# Mutating a nanobody against LolB

The target is the outer-membrane lipoprotein LolB from Betaproteobacteria: MAEVATKCCARARHAASALALLIAACASLPPVTGTRSYEGRFSLFVSAVDRHETATGRFELTVDGPKMTLDLSTPLGTTVARVQSGPAGARLTVPSSAGLRTEEGSDPETLSLRVLGWTLPASGLADWIEGRPSPGRPYRLDSDENGASGLEQDGWTIRFERRSADGSIGRIDMTRAQQGGAPAVSLRVVLDSQAGS

The starting nanobody, numbered sequentially along its chain: EVQLVESGGGVVQPGGSLRLSCAASGSVSDIIVSAWYRQAPGKQRELVALITANGTTDSADSVKGRFTISRVNAKDTVYLQMNSLRPEDTALYYCYMYDEADEGTYSYWGQGTLVTVSS

The two are predicted to dock like this:
Amino acid sequence: MAEVATKCCARARHAASALALLIAACASLPPVTGTRSYEGRFSLFVSAVDRHETATGRFELTVDGPKMTLDLSTPLGTTVARVQSGPAGARLTVPSSAGLRTEEGSDPETLSLRVLGWTLPASGLADWIEGRPSPGRPYRLDSDENGASGLEQDGWTIRFERRSADGSIGRIDMTRAQQGGAPAVSLRVVLDSQAGS
Amino acid sequence: EVQLVESGGGVVQPGGSLRLSCAASGSVSDIIVSAWYRQAPGKQRELVALITANGTTDSADSVKGRFTISRVNAKDTVYLQMNSLRPEDTALYYCYMYDEADEGTYSYWGQGTLVTVSS
């Protein structure tokens, strides 16, 4: 992030640290401690009536308190989509003929369906990637001796596969059937592994 | 190399049943989705039914209640049970598998098996 060293103002823009109380609400609130970051591969299958679409690439998920950023990129690192979500709503950035285009909406699922034509399961992902339901919404959780094995929430069927080495979640399959004109989706994420973990 | 081999097609009377099978001739790694598609003469290929790694299934409205997709987890074999067959089900039926291997993902298509529903 570029430093704001101007005489004018930052986005807490008009004052130094002395005004951190109000103007610094954008800039001076510390990041939530315990920010989590996950990365790995994704594999996508989307079924439409007369065809299907597939995509593979890399993902990066960054969680900062109630905010999350999901980056999907091609294997060569070109941005496919960035989804940002938090209490104030959702933002989706995708390629367009004029460069990158950003769209806004109330939640990532409604937004992705409108912009991409299929539902991206982003609202729950920050919790699901840890093997737990997202709080405050109905769910059904299946567990075995190693922890969560399956979860149904938000219309998604989710399966967790754990690494034999340390019991950590190494793969998540998120699927939903076609629903109300929205196509069927299968999204698999495979987290980068660590030796000896 | 993985190849998909379909079997079980044939000629059947209206109201009859057939069971299609699809087997991979090589080792698939980690199936994401298996599906059956069909293509009637002069028409575009269309999805008939799919089954995901999680066991989620979906099917075209035209076959709901009549066709059931299934998979045997100990075998890389996918089935399509077709009941109450109608002349409009006549088509070439293709098996499809979307597989994830260490080096990437792969889509495999079978060559198709013909189903003819007629007197």
């Amino acid at each position: 992030m570029a430093e704001v060293a101007t005489k004018c103002c930052a986005r807490a823009r008009h004052a130094a640290s002395a005004l951190a109380l109000l103007i610094a609400a954008c800039a001076s609130l510390p990041p939530v401690t315990g920010t989590r970051s996950y990365e790995g591969r994704f594999s996508l299958f989307v079924s439409a009536v007369d065809r299907h679409e597939t995509a593979t690439g890399r993902f990066e998920l960054t969680v900062d308190g109630p905010k999350m950023t999901l980056d999907l990129s091609t294997p060569l690192g070109t941005t496919v989509a960035r989804v940002q979500s938090g209490p104030a709503g959702a933002r989706l950035t995708v390629p367009s003929s004029a460069g990158l285009r950003t769209e806004e909406g109330s939640d990532p699922e409604t937004l992705s369906l409108r912009v991409l034509g299929w539902t991206l399961p982003a609202s729950g992902l920050a919790d699901w990637i840890e093997g737990r339901p997202s709080p405050g919404r109905p769910y059904r959780l299946d567990s075995d001796e190693n922890g969560a094995s399956g979860l149904e929430q938000d219309g998604w069927t989710i399966r967790f596969e754990r690494r034999s080495a340390d019991g950590s979640i190494g793969r998540i399959d998120m699927t939903r059937a076609q629903q109300g004109g929205a196509p069927a989706v299968s999204l698999r994420v495979v987290l980068d592994s660590q030796a000896g973990s | 190399e993985v190849q998909l081999v379909e079997s079980g097609g044939g000629v059947v009377q209206p109201g009859g049943s057939l069971r299609l099978s699809c087997a991979a001739s090589g080792s698939v790694s980690d199936i994401i989705v298996s599906a059956w598609y069909r293509q009637a003469p002069g028409k575009q290929r269309e999805l008939v039914a799919l089954i995901t790694a999680n066991g989620t299934t979906d099917s075209a409205d035209s076959v709901k209640g009549r066709f059931t997709i299934s998979r045997v987890n100990a075998k890389d074999t996918v089935y399509l049970q077709m009941n109450s067959l109608r002349p409009e089900d006549t088509a070439l039926y293709y098996c499809y598998m979307y597989d994830e291997a260490d080096e990437g993902t792969y889509s495999y298509w079978g060559q198709g098996t013909l189903v003819t529903v007629s007197s």

All structures and binding effects here are computed rather than measured, and may be mistaken.

Mutant 1 was Asn54Thr/Tyr96Gln. In the binder's CDR2, Asn54 hydrogen-bonded to the target's Thr175 and the backbone of Thr157 and Asp173, while Tyr96 in CDR3 lay against target Phe45 and His52. The result was a large predicted loss. No reliable bound pose emerged, and with two well-connected residues replaced, neither could be blamed alone.

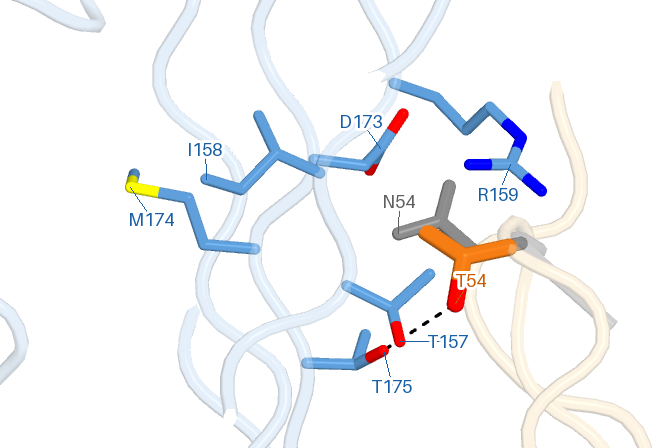
Asn54Thr near Thr157, Asp173 and Thr175, with the old side chain gray, the new one orange and target residues blue. These views use one predicted model apiece and draw its polar contacts as dashes; a bond that most other predictions lack is treated as absent in the text.

Mutant 2, Asp58Ala, trimmed a CDR2 residue that rested on the target's Ala177 and Gln178 and hydrogen-bonded to the Gln178 backbone. It came out behind the starting design in the prediction. Alanine only grazed target Gln178 and Ala184, and its methyl group could not supply the hydrogen bond, a likely cost in this setting.

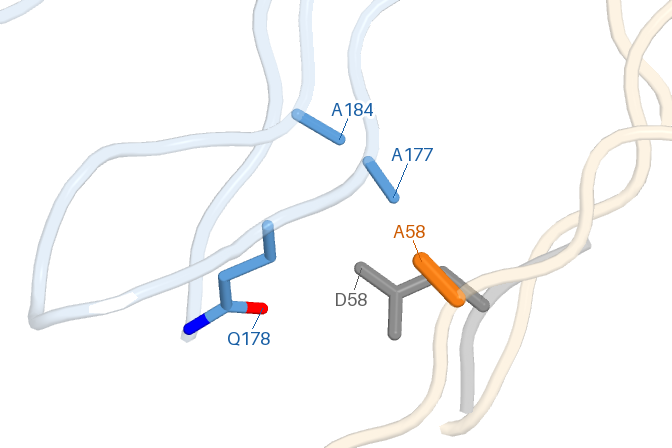
Asp58Ala with target Ala177, Gln178 and Ala184.

Mutant 3, Ile31Asp/Gly104Glu, added two acids. Ile31 in CDR1 had a backbone hydrogen bond to target Arg188, and Gly104 in CDR3 had no lasting contact. Predicted binding was much weaker, and the complex could not be modelled with confidence. Either mutation may have disturbed its loop, despite the arginines available on the target.

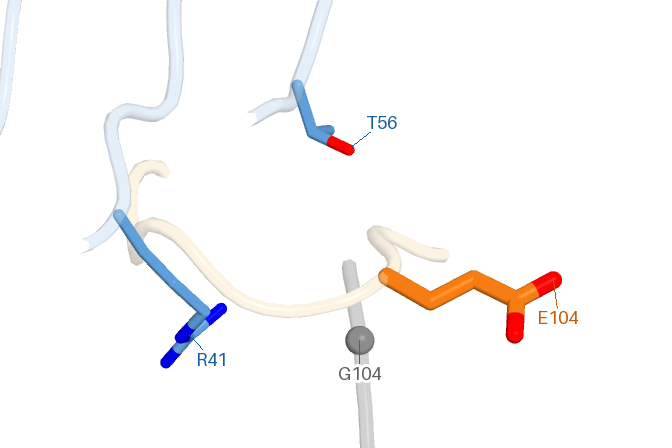
Gly104Glu laid onto the earlier design's pose, with target Arg41 and Thr56.

Mutant 4, Asp58Gln/Thr105Arg, lengthened both the Gln178 partner and a CDR3 residue that touched the target's Thr56. The pair was expected to reduce affinity sharply. Yet Gln58 kept the backbone hydrogen bond and added another to Gln178, and Arg105 still touched Thr56, so the contacts left the loss unexplained.

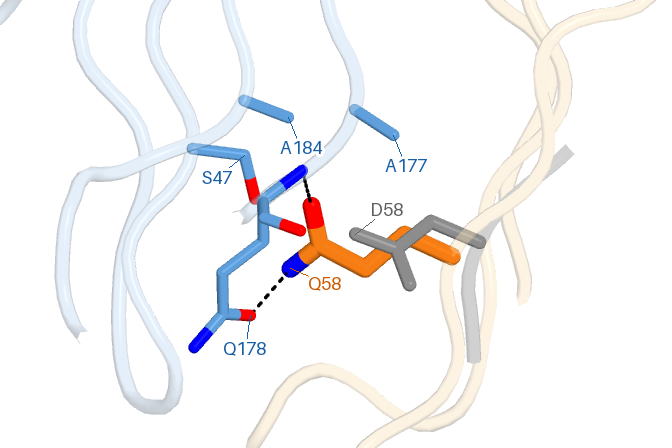
Asp58Gln with target Ser47, Ala177, Gln178 and Ala184.

Mutant 5, Glu100Asp, shortened a CDR3 acid that formed salt bridges with target Arg41 and Arg188 and a hydrogen bond with Ser43. This was a predicted gain and became the running best. Asp100 kept both bridges and leaned on Arg188, although the Ser43 bond and binder Ile31's backbone bond disappeared. The shorter side chain may hold the same charge in place with less flexibility to lose.

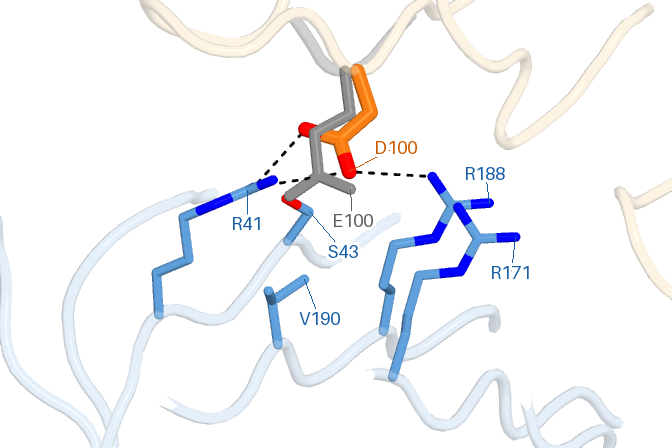
Glu100Asp with target Arg41, Ser43 and Arg188.

Mutant 6, Ile32Val/Val33Gly, shrank two CDR1 residues. Ile32 brushed the target's Ser43, Ser186 and Arg188, and Val33 sat against its Phe45. The mutant fell far behind in the prediction, with no dependable pose. Less cover over Phe45 and a looser loop are plausible causes, though the mutations were not separated.

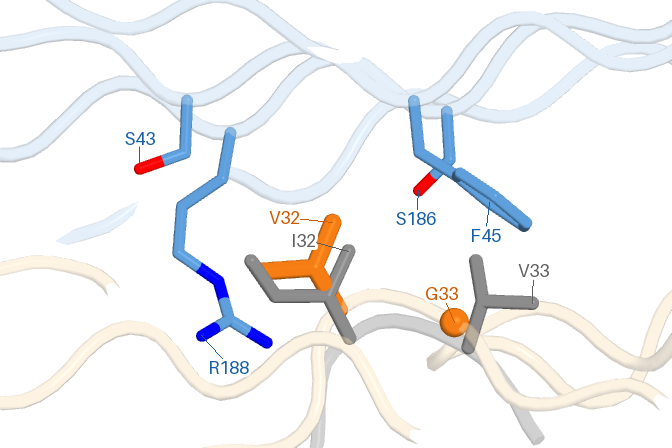
Ile32Val/Val33Gly with target Ser43, Phe45, Ser186 and Arg188.

Mutant 7, Asp58Leu/Asp100Glu, replaced the acid bonded to target Gln178 and the one bridging Arg41 and Arg188. A large predicted loss followed. Leu58 touched Gln178 without a hydrogen bond, while Glu100 kept both bridges and regained Ser43. Undoing the previous gain probably contributed, and leucine may have added to the cost.

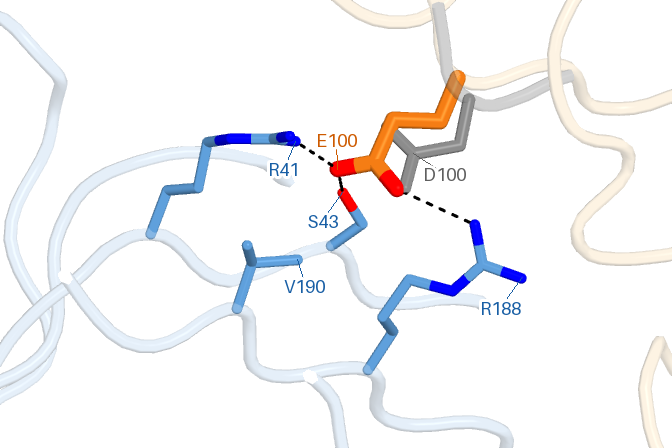
Asp100Glu with target Arg41, Ser43 and Arg188.

Mutant 8 tried Asp58Ala on the binder carrying Asp100, where Asp58 still met target Ala177 and Gln178. Predicted binding was weaker than for the running best. Alanine again made only glancing contact with Gln178 and Ala184, so apparently nothing compensated for the missing hydrogen bond.

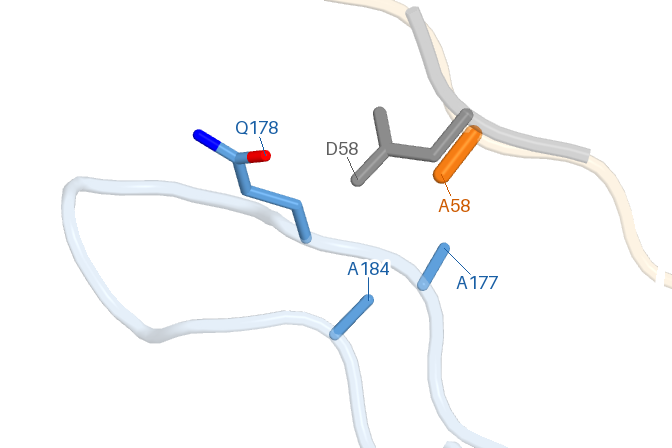
Asp58Ala beside target Ala177, Gln178 and Ala184.

Mutant 9, Tyr96Met, changed the CDR3 tyrosine that packed against target Phe45 and His52 and hydrogen-bonded to the histidine. It was expected to reduce affinity greatly. Methionine retained Phe45 but lost His52, suggesting that this site needs the ring and hydroxyl that let tyrosine engage both.

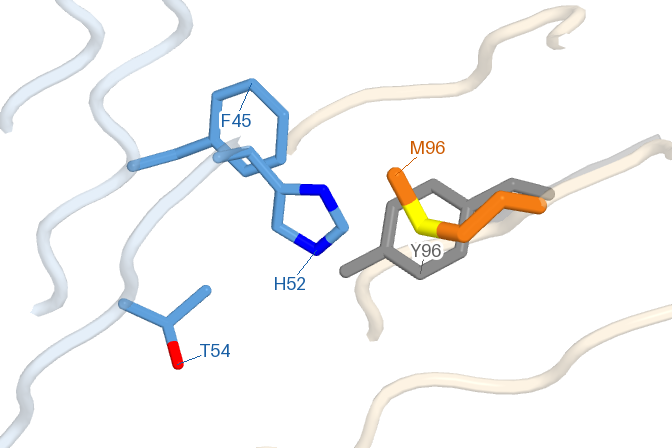
Tyr96Met with target Phe45, His52 and Thr54.

Mutant 10, Tyr96Ile, put a branched side chain in place of the same Phe45 and His52 partner. It came out far behind in the prediction, and no trustworthy pose was found. Isoleucine is short and cannot hydrogen-bond through its side chain, so hydrophobicity alone again seemed insufficient.

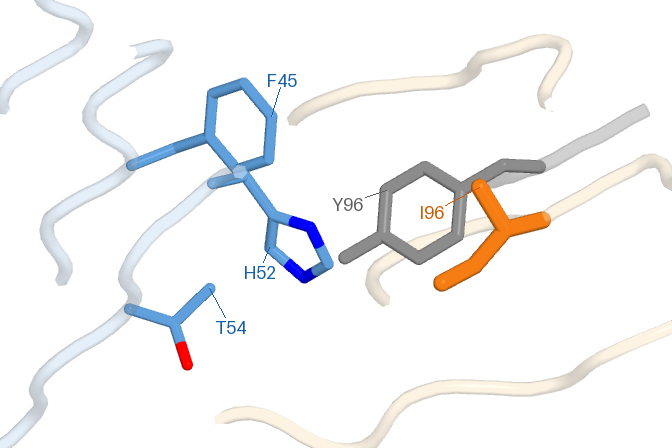
Tyr96Ile with target Phe45, His52 and Thr54.

Mutant 11, Thr57Ile, altered a CDR2 residue that only skimmed the target's Ala177. Predicted binding was stronger, and Ile57 joined Asp100 in the running best. Isoleucine made equally little contact, and binder Asn54 stopped packing against target Thr157, so the contacts did not account for the gain.

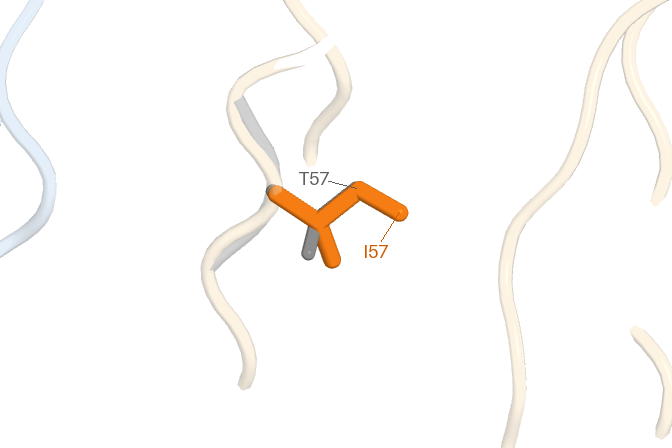
Thr57Ile, with no target residue close enough to be drawn.

Mutant 12 was Thr56Val/Tyr98Gly. The binder's Thr56 hydrogen-bonded to target Thr175 and touched Arg176 and Ala177. Tyr98 in CDR3 covered target Phe45 and Thr54 and bonded to the Leu44 backbone. The predicted loss was large, and the pose was uncertain. Deleting a whole aromatic side chain looks costly, but valine's share could not be isolated.

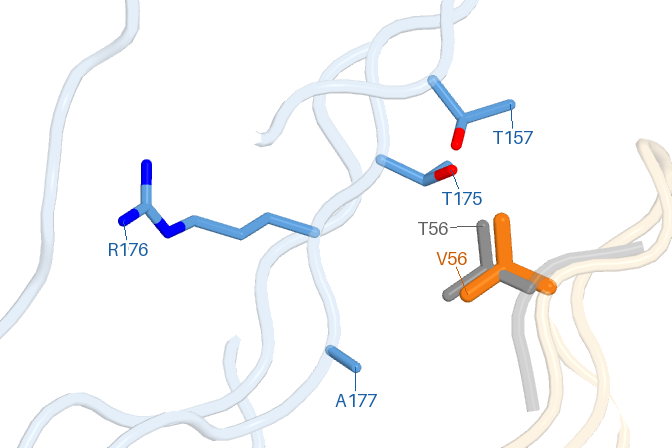
Thr56Val laid onto the earlier design's pose, with target Thr157, Thr175, Arg176 and Ala177.

Mutant 13, Thr52Leu, enlarged a CDR2 residue that rested on target Thr175. Predicted binding was far weaker. Leucine kept that contact and reached Ser186, but nearby binder Asn54 lost its hydrogen bonds to the backbone of target Thr157 and Asp173. The extra bulk may have nudged the loop out of position.

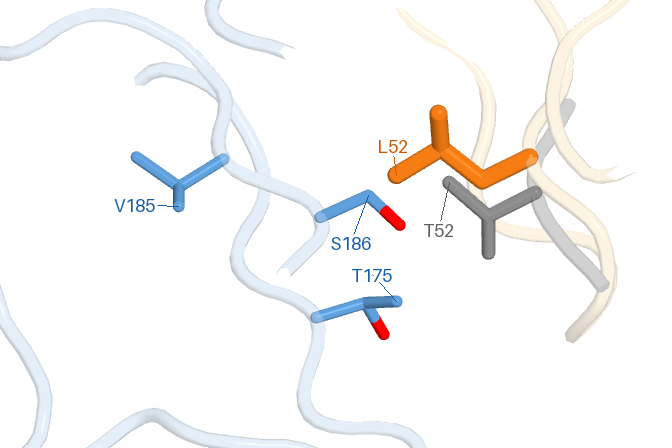
Thr52Leu with target Thr175, Val185 and Ser186.

Mutant 14, Thr56Pro/Asp58Ala, removed the CDR2 side chains that hydrogen-bonded to target Thr175 and Gln178. It came out ahead in the prediction, and both mutations entered the running best. Pro56 had no persistent contact, while Ala58 packed against Gln178. Binder Ile32, Leu50 and Asn54 gained packing on target Arg188, Phe45 and Thr157 respectively, though Asn54 let go of Asp173. Since Asp58Ala alone had twice been a predicted loss, proline may have reshaped the loop to suit it, but Ile57 was also new since those mutants.

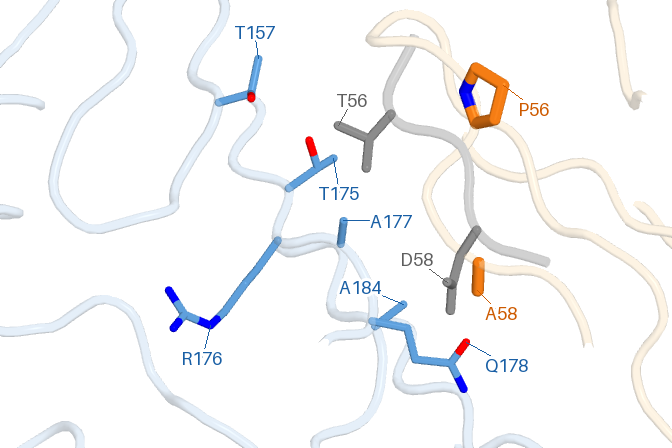
Thr56Pro/Asp58Ala with target Thr175, Arg176, Ala177 and Gln178.

Mutant 15 was Ile57Phe/Asp100Gln. By now Ile57 lay against target Ala177 and Ala184 and shared a backbone hydrogen bond with Gln178, while Asp100 bridged Arg41 and Arg188. The combination was expected to reduce affinity substantially. Phe57 held no stable contact, and neutral Gln100 hydrogen-bonded to Ser43 and Arg188 but could form no salt bridge. Either change could explain the loss.

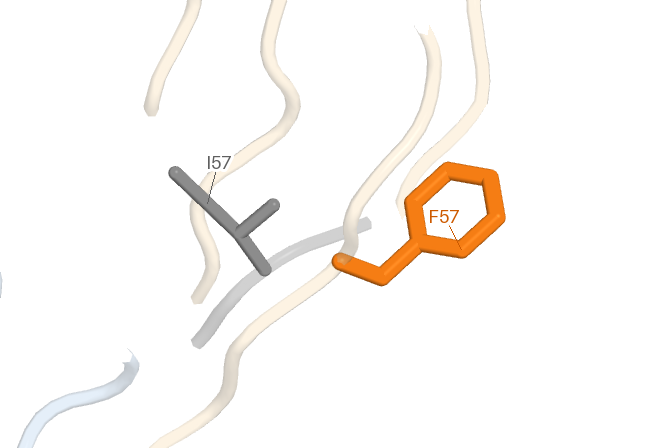
Ile57Phe, with the old binder laid onto the new pose and no target residue close enough to be drawn.

Mutant 16, Ala53Ser/Ile57Thr, added a hydroxyl to a CDR2 residue that grazed target Arg159 and replaced the isoleucine lying on Ala177 and Ala184. This was a large predicted loss. Both new residues made only faint contact, and position 57 lost its backbone bond to Gln178. That fits the earlier preference for isoleucine, although serine may have contributed.

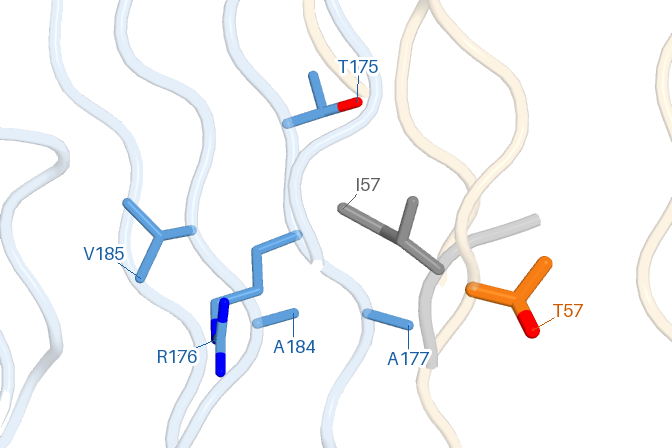
Ile57Thr with target Thr175, Arg176, Ala177 and Ala184.

The best design overall was mutant 14, carrying Thr56Pro/Thr57Ile/Asp58Ala/Glu100Asp. It had a confidently modelled interface and a large predicted gain over the start.

Its sequence: EVQLVESGGGVVQPGGSLRLSCAASGSVSDIIVSAWYRQAPGKQRELVALITANGPIASADSVKGRFTISRVNAKDTVYLQMNSLRPEDTALYYCYMYDDADEGTYSYWGQGTLVTVSS

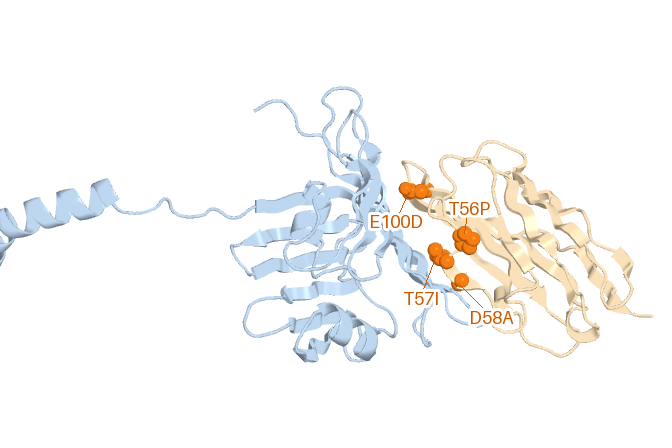
The whole final complex, with the target pale blue, the binder pale orange and side chains that differ from the start as orange spheres.

Against LolB, the predictions favor meeting the target's arginines with acids: binder Asp100, in preference to glutamate, between Arg41 and Arg188, and Asp30 beside Arg171 and Arg188. Around target Phe45 and His52 they favor aromatic and hydrophobic cover. Binder Tyr96 has the clearest support, with Tyr98, Val33, Leu50 and the framework's Tyr37 and Trp109 completing the patch.

In CDR2, the predictions favor a small residue at 52 against target Thr175, and retain Asn54 to hydrogen-bond with Thr157, Arg159 and Thr175. Beside the target's Ala177 and Gln178 they favor Pro56, Ile57 and Ala58 as a set. They argue against making Asp58Ala alone, adding bulk at 52 or replacing Tyr96 with a nonaromatic side chain. On the weaker evidence of paired mutations, they also discourage glycine at 33 or 98 and neutralizing position 100.